# Mutating a minibinder against a fimbrial protein

The target was a fimbrial protein from *Rouxiella aceris*.

Target sequence: MSVTSALKQGMLMLLAVSAPLGARPLLPPLPVVDDCVLATSATTLDYGVRSLAQLHGSSRGDYLTPGRRRIQVRISCPRPRSMALHITSADRGRTTIAYGEQGRLQVEVQEAMLDGSPVALSLFNAQGGSRETANQLLAGDEIRLPEKVSGRLLVLWLEFEPQLLPLAASGLQSSEAHLRLSLVAPGSWR

Starting binder: MEIKIYIPETPLVRVPKSNVRPGDSFEDLVLRANGIPPMYKSYIKIRDVVEKEGYYEIYFTIEQ

Folding the sequences together gives this model.
């Protein structure tokens, strides 16, 4: 008697039991909604391991930095819309964006284009008050298109400069910042 | 010292307090604000809630 006979019976039962792990629950997938999409060129900026000697003077004179790095931010909409980009850190109640325990994260908005044309952006603070169009973000700021301006593709750059006090920079501990980028315009959220 | 910045997209919905119904969870508010059918409630993961004057800011993810 060939092994094939036993394998046919046993293997059919085993194959039926081997349904893939991680198969979706019985619920159908979420419907696709034709709405705005937020995308970035990176979700992590890794400056690597740095010693104090590898840091430079920052744009804020009493702080050191590993340098400046940029990401591109894109908001693509199927139809023209107003848009807002909300940027927060987990560290509430501060006017500056925190980096680690005692550092700061400078974030600048640059080179904003709406549908291929330069656009001025408005900054609003966490309380909803208008700020100058200064390009440096504070904690809880929101970036908005000008009033009554709409478009389909907003492209801008965010430039990041971690700023460390010399005492904190001499430590061997890792240091990190966690931000949230949120699309505020009406639409699907990811 | 290791230097890193994390900048993930974190979905946010703003829900007026006037839109809150008795018995609503934050997941219910997210579902309704985004027009997502209630049967998907288990996919909504609340990440943070910030109470403002007159509304909630609800940070969430959808984990299918």

All structures and changes in binding described here came from computation, not experiment.

## 1. Arg14 to Lys, Tyr59 to Glu, Gln64 to Glu

The first mutant altered three binder residues. Arg14 had formed a salt bridge with target Glu142, Tyr59 had hydrogen-bonded to target His86, and Gln64 had only grazed the surface. The mutant was predicted to bind far more weakly than the start, which remained the incumbent, or best design so far. It could not be placed reliably on the target, so no contact explained the loss.

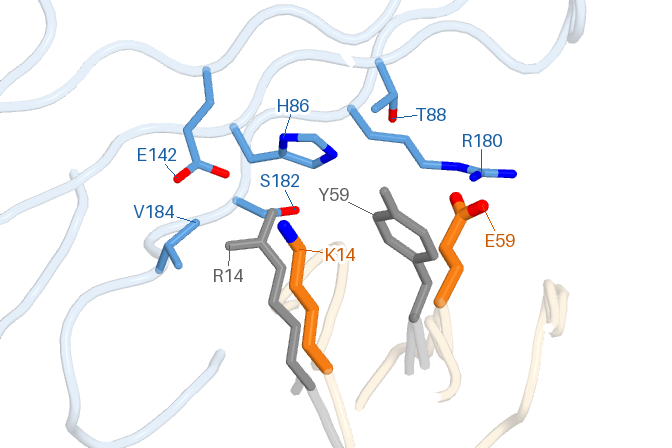
Arg14 to Lys and Tyr59 to Glu, overlaid on the earlier pose, with old side chains gray, new ones orange, and target residues including His86, Glu142 and Arg180 blue. Throughout, dashed lines are the polar contacts of just the one model drawn; the description keeps to bonds found in a majority of the models.

## 2. Glu2 to Asn, Ile3 to Leu, Glu9 to Thr

In the binder's first strand, Glu2 lay near the like-charged target Asp46, Ile3 nestled against target Tyr47 and Pro66, and Glu9 rested on target Leu38. With Asn, Leu and Thr in their places, the modelled interaction got stronger, and all three were kept. Asn2 made a backbone hydrogen bond with target Ser175, while Leu3 reached target Leu164. Relief of charge repulsion may have helped, but the three effects were not separated.

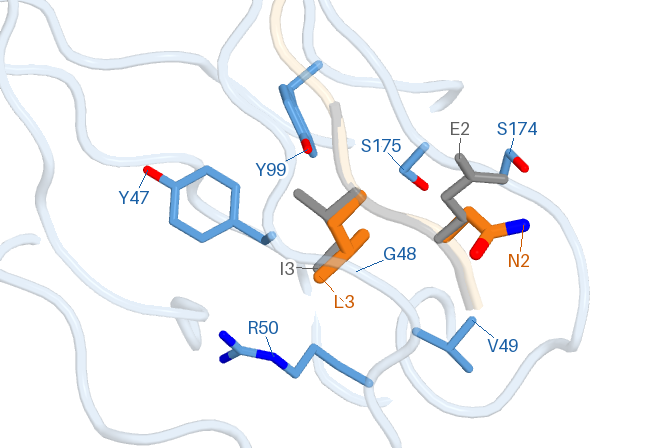
Ile3 to Leu and Glu2 to Asn, with target Tyr47, Arg50 and Ser175.

## 3. Pro8 to Glu

Binder Pro8, midway along the strand and backbone-bonded to target Leu181, became Glu. This mutant was predicted to bind more tightly and became the incumbent. Glu8 added a backbone hydrogen bond to target Leu179 and lay against target Arg180. Proline lacks an amide hydrogen, so replacing it probably improved strand pairing, and a negative side chain suited the neighbouring arginine.

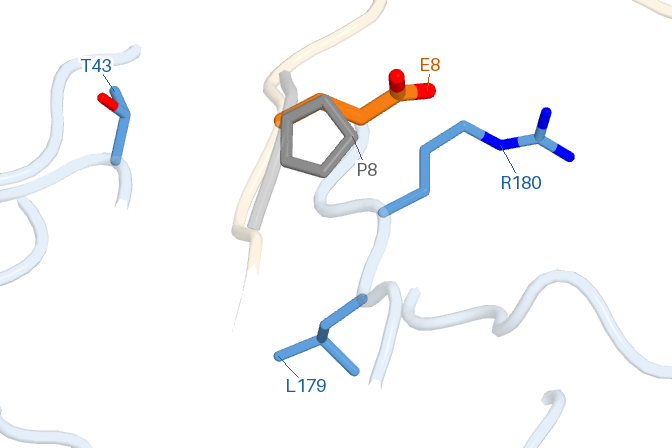
Pro8 to Glu, with target Leu179 and Arg180.

## 4. Tyr43 to Asp

Asp replaced Tyr43, a binder loop residue that touched target Leu27 and Leu30 and hydrogen-bonded to the backbone of target Pro28. The mutation was predicted to weaken binding and was dropped. Asp43 formed a salt bridge with target Arg24, but binder Tyr40 lost touch with target Leu30 and Pro31. The ion pair apparently did not repay the lost nonpolar contact.

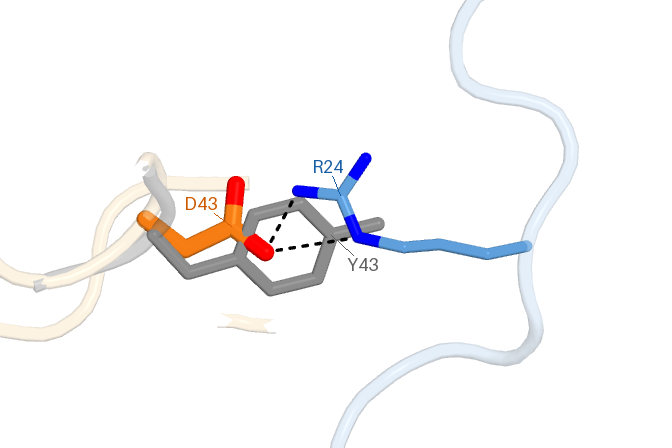
Tyr43 to Asp near target Arg24, with the old binder overlaid on the new pose.

## 5. Thr10 to Arg

Binder Thr10, which leaned on target Arg180, was changed to Arg. Predicted binding became much weaker, and Thr stayed. Arg10 retained the backbone bonds to target Leu181 and Ser182 but set a positive charge beside Arg180, making repulsion the likely cause.

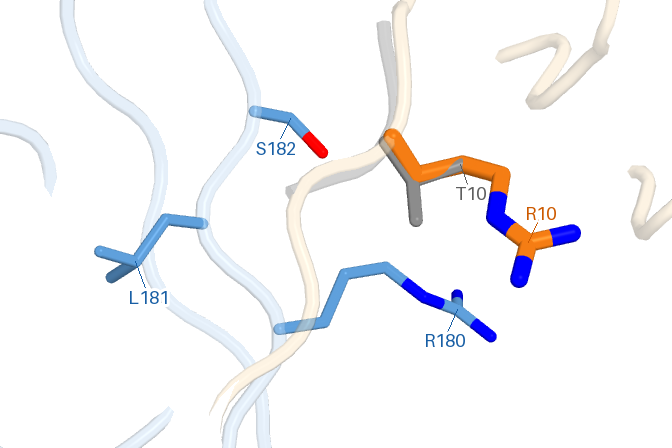
Thr10 to Arg, with target Arg180, Leu181 and Ser182.

## 6. Pro16 to Met

Met replaced binder Pro16, which just brushed target Trp189. The modelled interaction was essentially unchanged, so the incumbent stood. Met16 packed against the tryptophan, a fuller contact that brought no evident benefit.

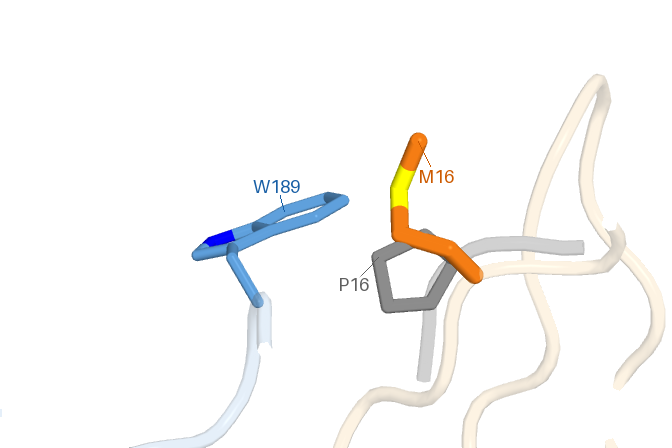
Pro16 to Met, with target Trp189.

## 7. Thr9 to Tyr

Binder Thr9, in contact with target Leu38, was enlarged to Tyr. The mutant was predicted to bind more weakly and was set aside. Tyr9 kept that contact and also reached target Ser182 and Leu183, so lost contacts were not the explanation. The ring may have been too bulky to sit comfortably.

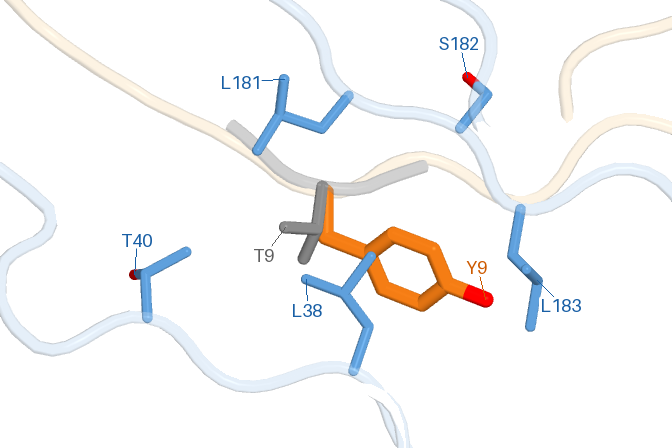
Thr9 to Tyr, with target Leu38, Ser182 and Leu183.

## 8. Val15 to Ala

Binder Val15, which had no persistent contact with the target, was trimmed to Ala. The modelled interaction got weaker, and Val was retained. Ala15 found no partner either, while binder Ile5 and Val13 lost contact with target Pro162 and Ala185, respectively. The effect was perhaps indirect, since valine favors a strand more than alanine does.

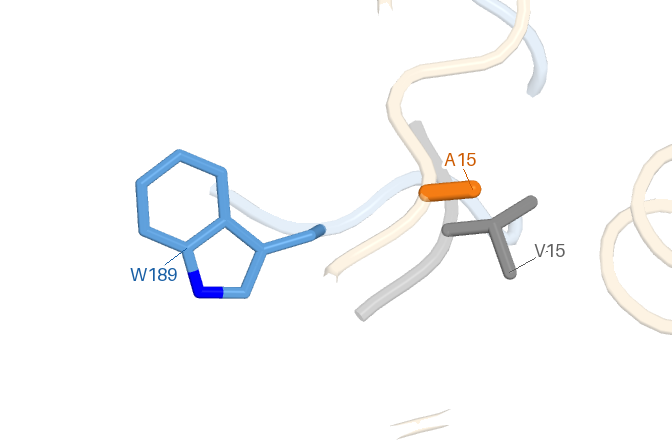
Val15 to Ala, with target Trp189.

## 9. Met1 to Ile, Glu8 to Lys, Arg14 to Tyr

Before these mutations, binder Met1 paired with the backbone of target Arg50, Glu8 lay against target Arg180, and Arg14 bridged to target Glu142. Together, the replacements were predicted to weaken binding greatly, and none was kept. No dependable complex emerged. Lys8 may have repelled Arg180, but its share of the loss was unknown.

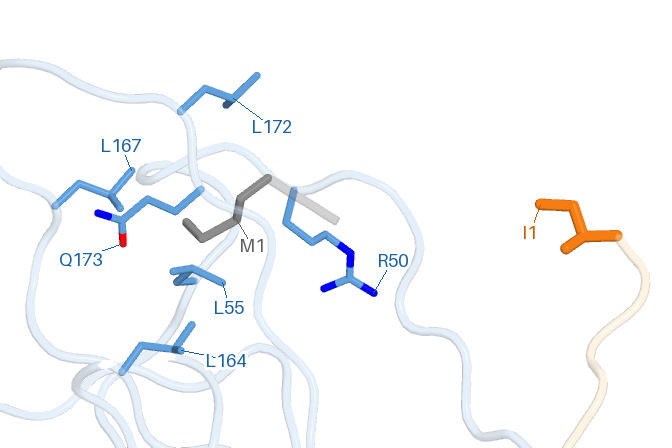
Met1 to Ile, overlaid on the earlier pose, with target Arg50, Leu55 and Leu164.

## 10. Thr9 to Ala

Binder Thr9, still against target Leu38, was shortened to Ala. This was predicted to weaken binding, leaving the incumbent in place. Ala9 still touched Leu38, although binder Glu8 no longer rested on target Arg180. Losing threonine's β-branch plausibly made the strand less well ordered.

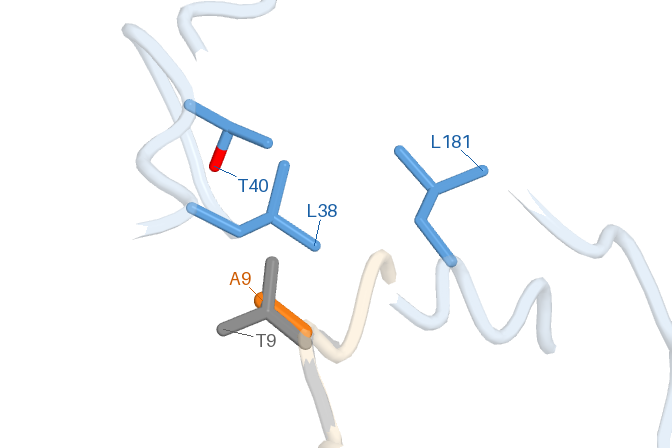
Thr9 to Ala, with target Leu38, Thr40 and Leu181.

## 11. Leu3 to Thr, Tyr40 to Ala, Tyr43 to Phe

This mutant changed binder Leu3, seated among target Tyr47, Pro66 and Leu164, and the binder's loop residues Tyr40 and Tyr43, which lay along the target from Leu27 to Pro31. It was predicted to bind more weakly and was discarded. Thr3 hydrogen-bonded to target Tyr99 but lost Leu164, and neither Ala40 nor Phe43 held a lasting contact. Reduced packing at either site could have been responsible.

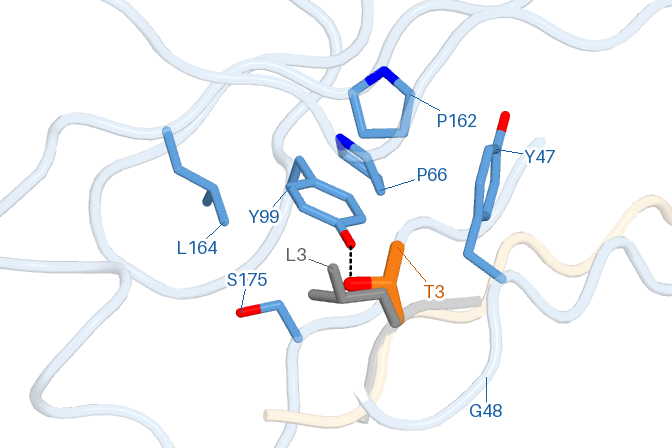
Leu3 to Thr, with target Tyr47, Pro66, Tyr99 and Leu164.

## 12. Tyr6 to Leu, Leu12 to Ile, Ser42 to Met

Binder Tyr6 had covered target Thr44, Glu176 and His178, binder Leu12 had touched target His86 and paired with target Leu183 and Ala185, and binder Ser42 had lacked a regular partner. Replacing all three made the modelled interaction weaker, so the incumbent remained. Leu6 lost Glu176, and Ile12 lost His86 and its backbone pairing. These losses probably outweighed gains such as the contact of Met42 with target Leu27.

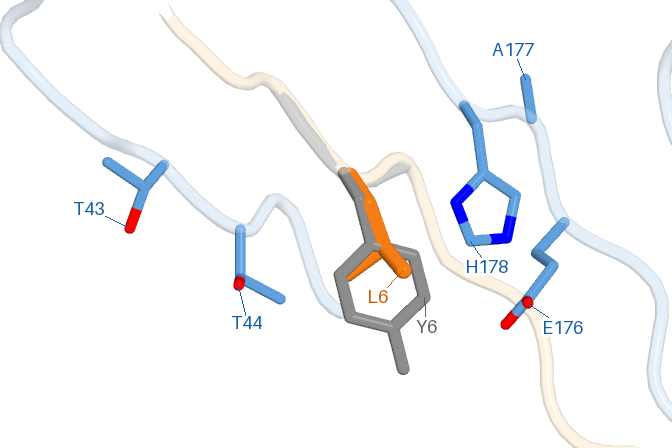
Tyr6 to Leu, with target Thr44, Glu176 and His178.

## 13. Arg14 to Met

Binder Arg14, which bridged to target Glu142 and hydrogen-bonded to target His86, was changed on its own to Met. The mutant was predicted to bind more weakly, and Arg stayed. Met14 contacted target Ser188 and Trp189 but made neither of those polar bonds, suggesting that arginine's charged tip mattered.

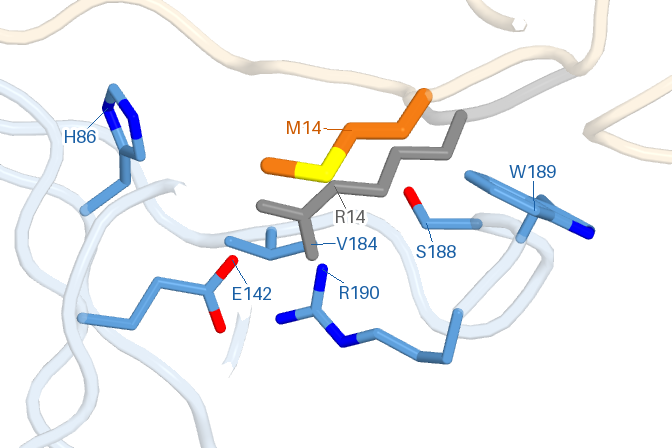
Arg14 to Met, with target His86, Glu142, Ser188 and Trp189.

## 14. Thr9 to Ile

Ile replaced binder Thr9 beside target Leu38. Predicted binding was about the same, and Thr was retained. Ile9 touched both Leu38 and target Ala39. Taken with the Tyr and Ala mutants, this suggested that a moderately sized, β-branched side chain mattered more here than a hydroxyl.

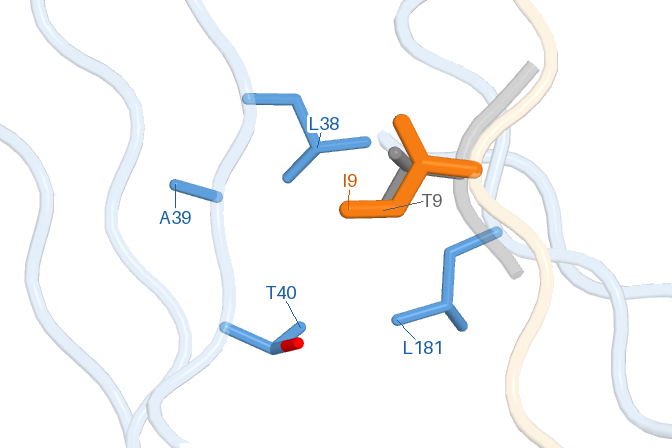
Thr9 to Ile, with target Leu38 and Ala39.

## 15. Lys4 to Asn, Glu8 to Gln, Val13 to Tyr

The binder residues replaced here, Lys4, Glu8 and Val13, had touched target Asp46, Arg180 and Ala185, respectively. The modelled interaction got far weaker, and the mutant was rejected. The new residues preserved those contacts, though binder Ile5 and Ile7 lost some packing. Removing two charges that complemented the target was a plausible cause, but the bulk of Tyr13 could not be excluded.

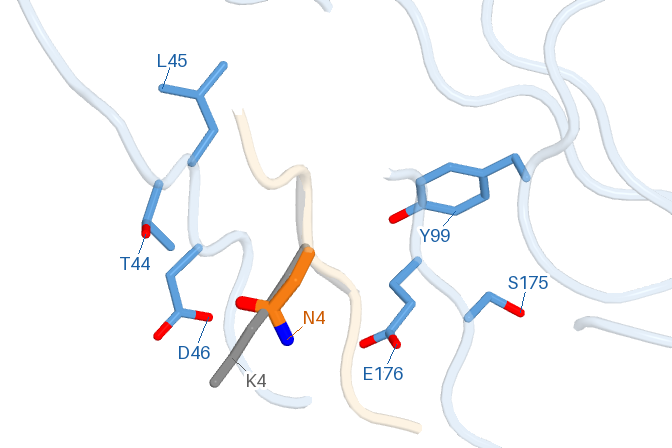
Lys4 to Asn, with target Asp46, Tyr99 and Ser175.

## 16. Pro11 to Lys

Binder Pro11, in only glancing contact with target Leu183, became Lys. The mutation was predicted to strengthen binding and was kept. Lys11 formed a salt bridge with target Asp35 and a hydrogen bond to the backbone of target Cys36, while binder Thr10 gained backbone pairing with Leu183. Both the new charge pair and a more regular strand probably contributed.

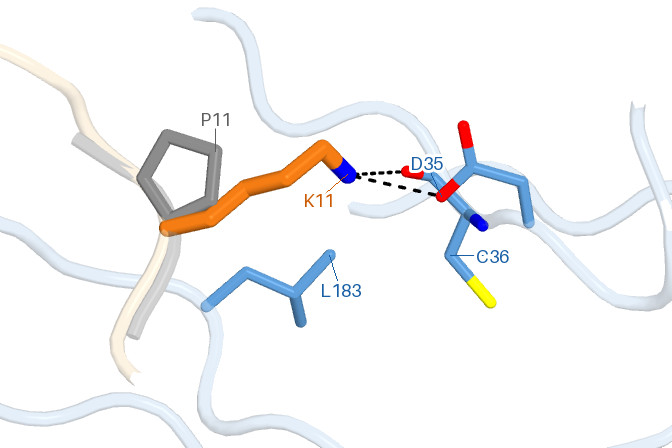
Pro11 to Lys, with target Asp35, Cys36 and Leu183.

## What the predictions favored

The best design combined Glu2 to Asn, Ile3 to Leu, Pro8 to Glu, Glu9 to Thr and Pro11 to Lys. It was predicted to bind far more tightly than the start, through a confidently modelled interface.

Final binder: MNLKIYIETTKLVRVPKSNVRPGDSFEDLVLRANGIPPMYKSYIKIRDVVEKEGYYEIYFTIEQ

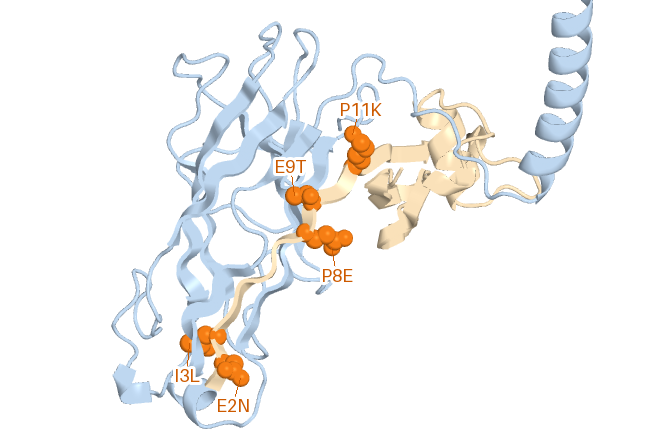
The final complex, with the target pale blue, the binder pale orange and the side chains that differ from the start as orange spheres.

The predictions favored a long binder strand paired with the target's backbone, free of proline at positions 8 and 11. Its Leu3, Ile5 and Ile7 faced a nonpolar surface that included target Tyr47, Phe160 and Leu181, although positions 5 and 7 were never varied. They also favored complementary charges: binder Glu8 beside target Arg180, Lys11 beside target Asp35, Arg14 beside target Glu142 and possibly Lys4 beside target Asp46.

Elsewhere in the binder, the models preferred Thr or Ile at 9, Val at 15 and Tyr at 43, with support for Tyr6, Leu12 and Tyr40 coming only from combined mutations. They disfavored positive charge near target Arg180, a very small or bulky residue at binder position 9, and loss of the loop's aromatic contact with the target stretch from Leu27 to Pro31.